Engineer: The target is the tRNA threonylcarbamoyladenosine biosynthesis protein TsaE, from unclassified Candidatus Rokubacteria.

Target sequence: MVATAVEIVSPSAESTEAAGERLGATLGPGAVVALTGELGAGKTCFVQGLVRGLGATVRATSPTFVLVNQYSGRVPIHHVDAYRTDSMTELLDLGLLEMVGGEGVTVIEWADKLTPLLPPDAVHVHIAGVGDEPRTITIRS

Starting minibinder sequence: MKLDLENITFLAVKDKNGNDRYLALAFDKKSKKYVLFLIEDGKANILGFLDSKKDAVKKIKEDGFDPYFSEELIKVMGEIREIIRRQYN

This is the structural model for those sequences.
Amino acid sequence: MVATAVEIVSPSAESTEAAGERLGATLGPGAVVALTGELGAGKTCFVQGLVRGLGATVRATSPTFVLVNQYSGRVPIHHVDAYRTDSMTELLDLGLLEMVGGEGVTVIEWADKLTPLLPPDAVHVHIAGVGDEPRTITIRS
Amino acid sequence: MKLDLENITFLAVKDKNGNDRYLALAFDKKSKKYVLFLIEDGKANILGFLDSKKDAVKKIKEDGFDPYFSEELIKVMGEIREIIRRQYN
């Protein structure tokens, strides 16, 4: 199957969050979203939309220090941030391999270093841009 | 041996001797089990058939493998997939 790519120009945090919400509304059990972008690009803002689009009522927060946050929408939501960890063993001990392709949806910020563990049908989201500039959001699925 | 594999994923590890190795994990539709492979010298060797990904993580640890992040693995994943396909498909 040829991968499809959608490019969205986002002029604001609100627009970035809305893009996440639209994606989240489409996701079902077992989906994996691999999210990349520079620090300050809006990854957590996108996830706030994504989690709301999955039906969660709790607003997503960055899991940078705890590595994984859990939310409940129409399915369990695993929000992973791989930025600070230098221990693959720690991620595996937290259940990363079981989360990926399980019954919930897993969204991973800073997913580049986890590429070998991602399923082939993972949705890849890249957010380009920083500061006051519009963002370019690329969604490959 | 012929397997019907899907969703092959990869892991870089150090073995008990400190040598770099690659592992692969795939689901075999025939047996309905996960298959763990050790990639060594251009060959894929079956380490086990496992009922779950949790069991795979347990076996990786029990066999003394120490996982790590590897940029080189990303570059060779396609080659490893082909090794497995030729040997078991």

Analyst: All structures and outcomes here are computed predictions, and none is confirmed by experiment.

Engineer: What comes of N to Y at position 7? This binder loop residue only grazes the target's P120.

Analyst: It is predicted to be deleterious, so the starting design stays. Y7 finds no lasting contact, and the binder's first strand changes partners. T9 trades the target's L117 for L97 and a hydrogen bond to the P116 backbone, while the binder's L11 trades M88 for L117. The ring may disturb its neighbours in this setting without adding anything itself.

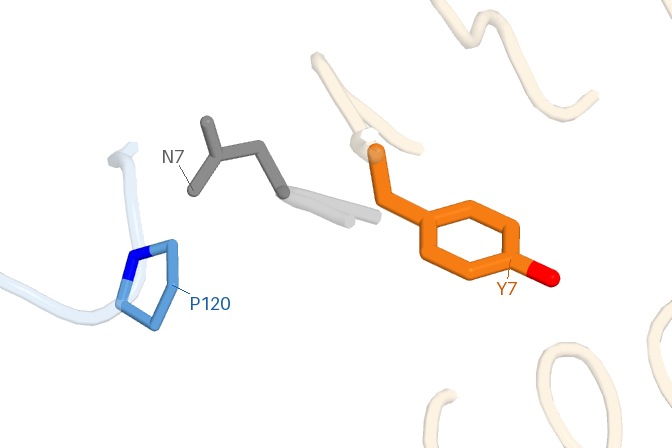
N to Y at position 7 near the target's P120, with the old side chain gray, the new one orange and target residues blue. The close-ups each come from a single predicted structure, whose polar contacts are dashed; the text goes by what most predictions agree on, which may be fewer bonds.

Engineer: And F to Q at position 69? From a binder loop, F69 rests against the target's T85, D86, S87, M88, L91, K113 and L114.

Analyst: That is predicted to be strongly deleterious. The variant has no reliable placement on the target, so its contacts cannot be read. A flexible, polar amide is probably a poor substitute for a broad ring among methionine and leucine side chains.

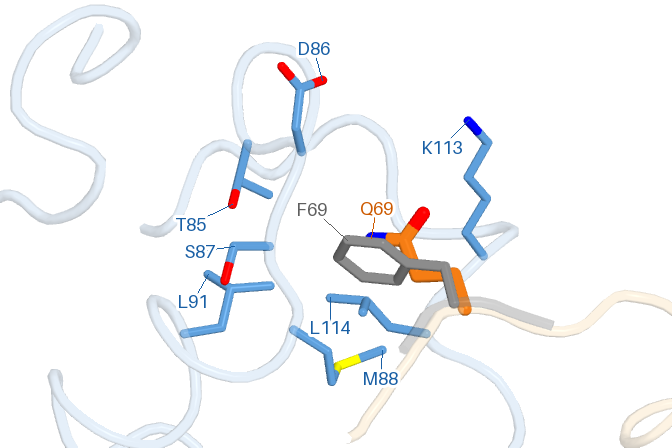
F to Q at position 69, with target residues including M88, L91 and L114.

Engineer: What about T to Q at position 9, where the binder's first strand lies against the target's L117?

Analyst: This edit is predicted to be beneficial and gives the best design so far. Q9 keeps the packing against L117 and adds a hydrogen bond to its backbone. Glutamine's longer reach likely brings a polar group to a partner that threonine misses.

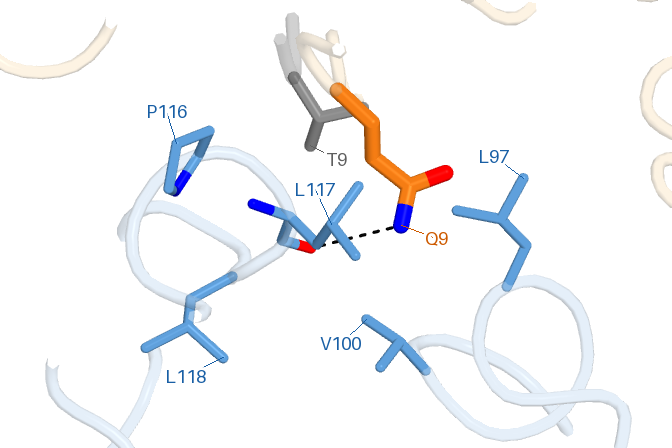
T to Q at position 9, with the target's L97, V100 and P116 to L118.

Engineer: With Q9 in place, how does F to Q at position 69 fare? The ring still occupies the target pocket around M88, L91 and L114.

Analyst: Again it is predicted to be deleterious, and F69 stays. Q69 reaches only M88 and K113 of the target. The binder's F10 gains packing against the target's P116, but that apparently cannot make up for a poorly filled pocket.

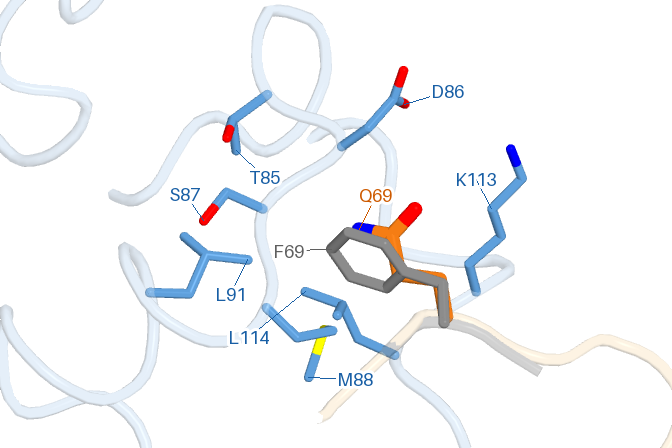
F to Q at position 69, with target residues including M88 and K113.

Engineer: Take F to W at position 10, in the first strand. The backbone of F10 hydrogen-bonds to the backbone of the target's P116.

Analyst: The variant is predicted to be deleterious and is set aside. The hydrogen bond disappears, and W10 only brushes the target's P116 and L117. Although the bond involves no side chain, a bulkier ring may shift the strand enough to break it. The binder's F69 also loses touch with the target's T85.

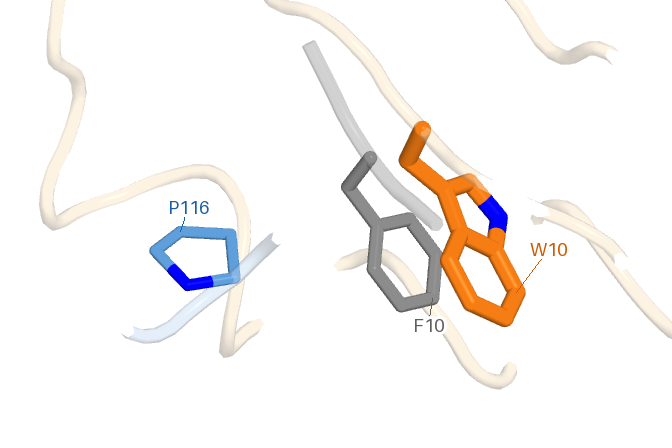
F to W at position 10, beside the target's P116.

Engineer: In the binder's second helix, I74 contacts the target's T115 and P116. What does I to N at position 74 do?

Analyst: It is predicted to be neutral, so the best design so far keeps I74. N74 holds on to P116 and lets go of T115, which suggests that the T115 contact contributes little and that a polar side chain is acceptable here.

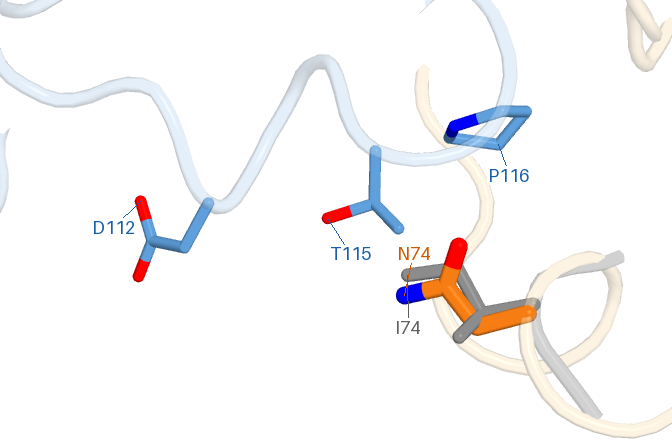
I to N at position 74, with the target's D112, T115 and P116.

Engineer: How about F to G at position 69, where the ring spans the target's T85 to M88, L91, K113 and L114?

Analyst: The predicted effect is strongly deleterious. G69 makes only glancing contact with M88 and K113, and having no side chain presumably leaves the pocket empty. Elsewhere, the binder's L11 loses the target's M88, and the binder's K53 loses its hydrogen bond to the target's V100 backbone. The binder's E71 also comes near the target's D112, bringing negative charges together.

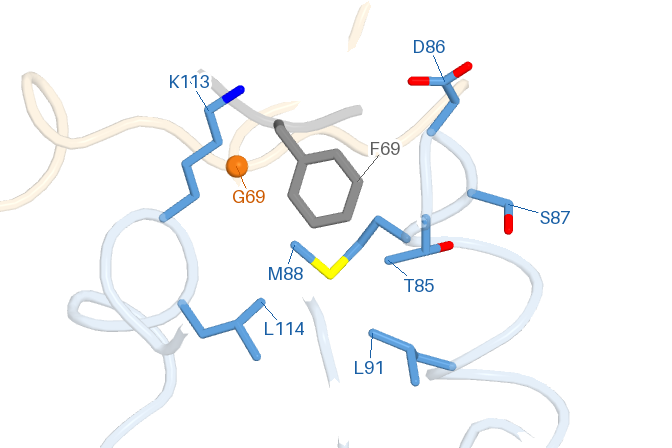
F to G at position 69, with target residues including M88, L91 and K113.

Engineer: What happens with I to A at position 8, a binder loop residue with no consistent target contact?

Analyst: That is predicted to be beneficial, and A8 joins Q9 in the best design so far. A8 merely skims the target's P116, so the contacts do not explain the gain. Perhaps a smaller side chain lets the loop settle more easily.

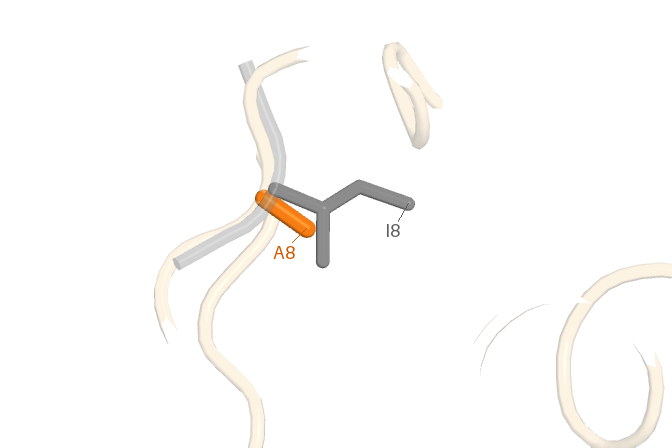
I to A at position 8, with no target residue close enough to draw.

Engineer: And K to E at position 30, another binder loop residue without a steady partner on the target?

Analyst: The charge reversal is predicted to be neutral and is not carried forward. E30 has no steady partner either, which probably explains why its charge matters so little.

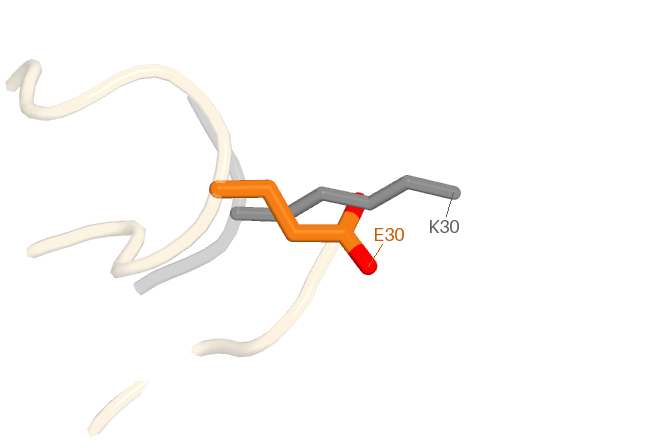
K to E at position 30, with no target residue within drawing range.

Engineer: One variant combines K to N at position 2, N to Y at position 7 and I to N at position 74. Beforehand, K2 sits in a loop with no stable target contact, N7 grazes the target's P119 and P120, and I74 meets its T115 and P116. How does it do?

Analyst: Together they are predicted to be beneficial, and all three enter the best design so far. N2 still has no partner, Y7 now lies against P119 and P120, and N74 keeps only P116. Aromatic rings often pack well on prolines, so Y7 may contribute, but no edit can take the credit alone. The same tyrosine is predicted to be deleterious in the starting design, so its effect may depend on neighbours such as the binder's A8 and Q9.

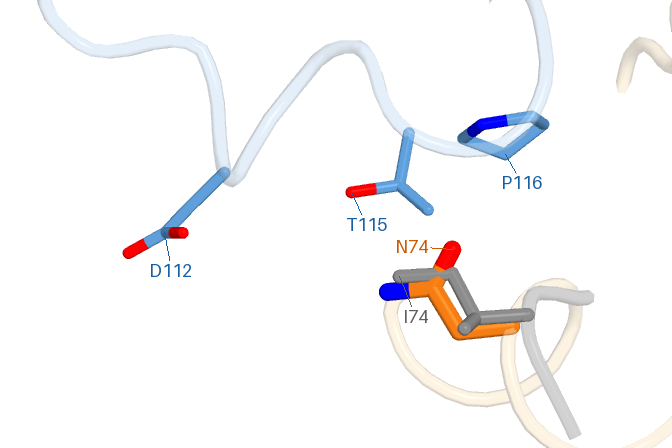
I to N at position 74, one of the combined edits, with the target's D112, T115 and P116.

Engineer: What about F to V at position 10, whose backbone pairs with that of the target's P116?

Analyst: Valine is predicted to be deleterious, so F10 remains. The backbone bond survives, the binder's M77 gains the target's T115, and the binder's R81 hydrogen-bonds to the P116 backbone. However, the binder's V57 loses the target's L97. These contacts do not clearly explain the outcome. Since both a larger and a smaller residue fare worse, phenylalanine may be the best fit of the three for positioning the strand.

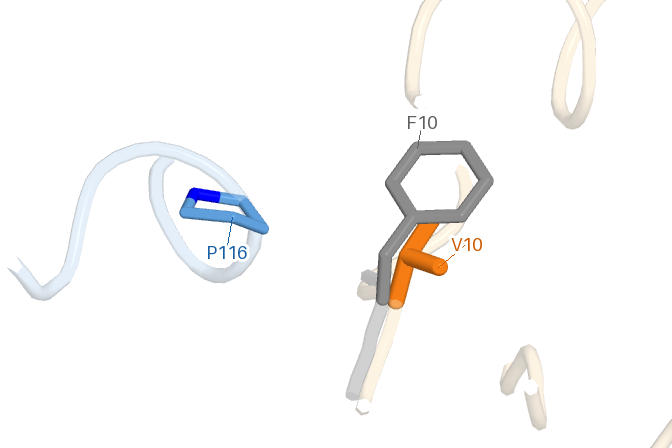
F to V at position 10, next to the target's P116.

Engineer: Consider F to E at position 69. The ring's target neighbours include the acidic D86 and basic K113, as well as M88, L91 and L114.

Analyst: It is predicted to be strongly deleterious. E69 packs only against K113, with no salt bridge, and the binder's L11 loses M88. Burying a charge in this partly hydrophobic pocket is likely costly, particularly near D86.

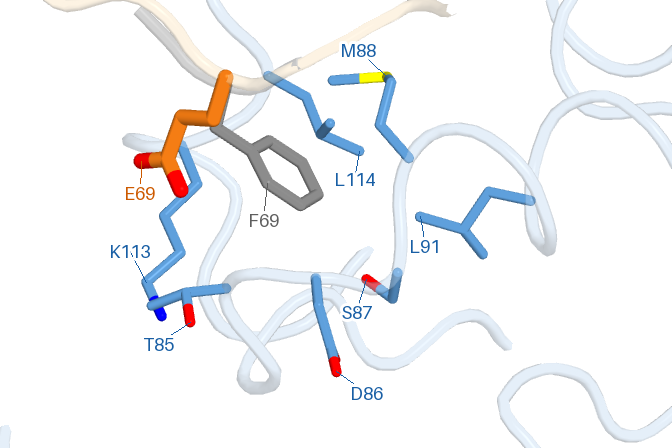
F to E at position 69, with target residues including D86, M88 and K113.

Engineer: And F to N at position 69, starting from the same ring contacts between the target's T85 to S87 loop and nearby helices?

Analyst: This too is predicted to be strongly deleterious. N69 retains only the target's M88. Asparagine is uncharged, so the problem shared with glutamate, glutamine and glycine seems to be the loss of a large nonpolar surface.

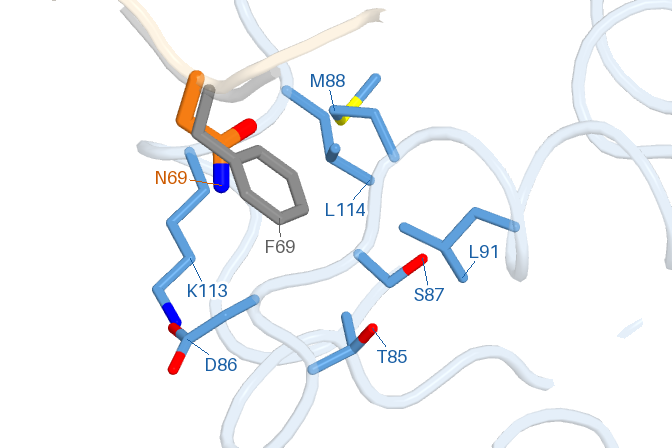
F to N at position 69, with target residues including T85, S87 and M88.

Engineer: Another variant has V to G at position 57, F to I at position 69 and L to I at position 73. V57, in the binder's first helix, touches the target's L97. F69 fills its pocket, and L73, in the second helix, touches the target's P116. What is the outcome?

Analyst: The set is predicted to be strongly deleterious and is dropped. G57 hardly reaches L97, and I69 contacts just D86, M88 and K113 of the target. I73 keeps P116, but the binder's N74 loses it. Isoleucine may be too small for the pocket, and glycine may weaken both packing and helix, but their effects cannot be separated.

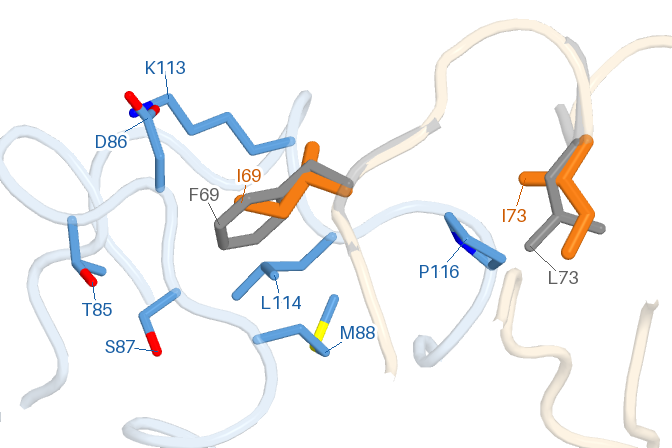
F to I at position 69 and L to I at position 73, with target residues including M88, K113 and P116.

Engineer: What of Y to G at position 7, K to E at position 61 and M to E at position 77? Y7 rests on the target's P119 and P120. K61, in the first helix, forms a salt bridge with the target's D93, and M77, in the second, contacts its P116.

Analyst: In combination they are predicted to be strongly deleterious, and no dependable arrangement of the complex emerges. Glycine removes the ring, E61 could repel D93, and E77 would put a charge against a nonpolar proline. Any or all of these could be responsible.

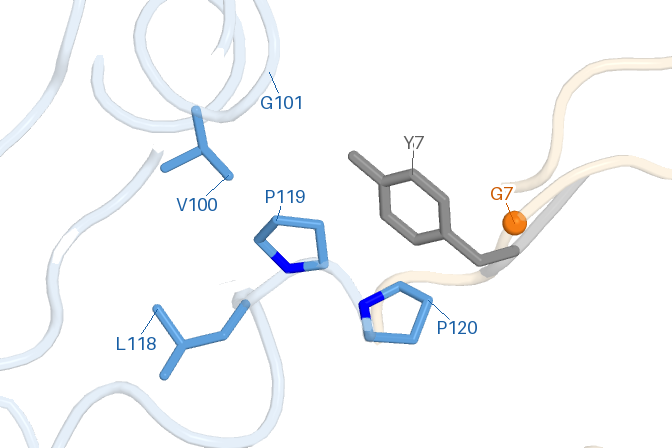
Y to G at position 7, laid onto the earlier design's pose, with target residues including P119 and P120.

Engineer: Now take Y to F at position 7, Q to W at position 9 and M to L at position 77. On the target, Y7 meets P119 and P120, and M77 meets P116. Q9 lies against L97 and L117 and hydrogen-bonds to the L117 backbone.

Analyst: That variant is predicted to be strongly deleterious, and its placement is too uncertain to assign contacts. W9 is the most drastic change chemically, replacing a hydrogen-bonding amide with a bulky ring. It is a plausible cause, though the two milder edits cannot be cleared.

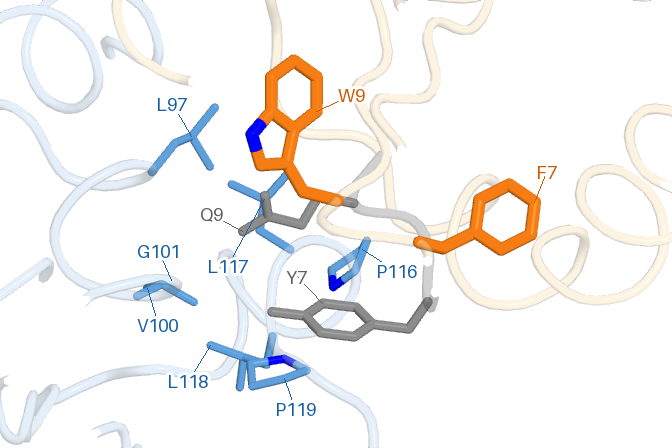
Q to W at position 9 and Y to F at position 7, with target residues including L97, L117 and P119.

Engineer: How does Y to R at position 7 fare, given the ring's packing against the target's P119 and P120?

Analyst: It is predicted to be neutral, so Y7 stays. R7 gives up the prolines and forms a salt bridge with the target's D121. One kind of contact appears to compensate for the other.

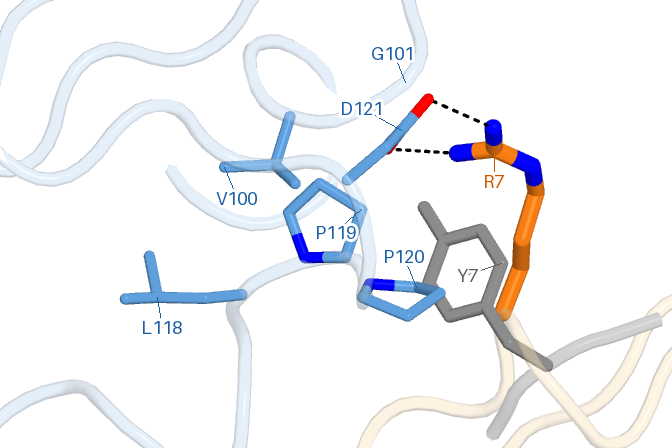
Y to R at position 7, with target residues including P119, P120 and D121.

Engineer: Which design comes out best overall?

Analyst: It carries K to N at position 2, N to Y at position 7, I to A at position 8, T to Q at position 9 and I to N at position 74. Together these edits are predicted to be strongly beneficial relative to the start, and the interface is modelled with confidence.

Final sequence: MNLDLEYAQFLAVKDKNGNDRYLALAFDKKSKKYVLFLIEDGKANILGFLDSKKDAVKKIKEDGFDPYFSEELNKVMGEIREIIRRQYN

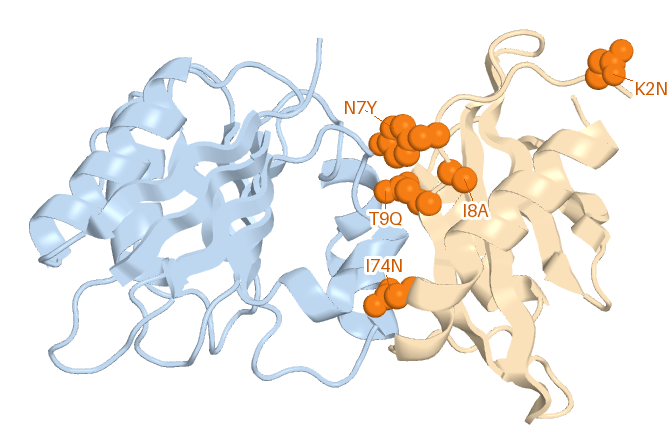
The whole final complex, with the target pale blue, the binder pale orange and side chains that differ from the start as orange spheres.

Engineer: So what does this target want from a binder?

Analyst: Most clearly, the predictions favor phenylalanine at binder position 69, filling the target pocket around M88, L91, K113 and L114. They also favor a strand running along the target's P116 and L117. There the binder's Q9 supplies a hydrogen bond, F10 pairs backbone to backbone, and L11 adds hydrophobic packing, with the small A8 just before them.

The binder's first helix places K53, K54 and V57 by the target's L97 and E98, and K61 opposite its D93, while the second helix covers the target's P116 with L73, N74 and M77. Of these binder positions only 74 is varied alone, and it accepts isoleucine or asparagine. In the final setting, position 7 can use either tyrosine against the target's prolines or arginine against its D121.

The predictions disfavor small, polar or acidic residues at position 69, and tryptophan or valine at position 10. Tryptophan at 9, glycine at 7 or 57, isoleucine at 69 and glutamate at 61 or 77 also call for caution, though that evidence comes only from combined edits.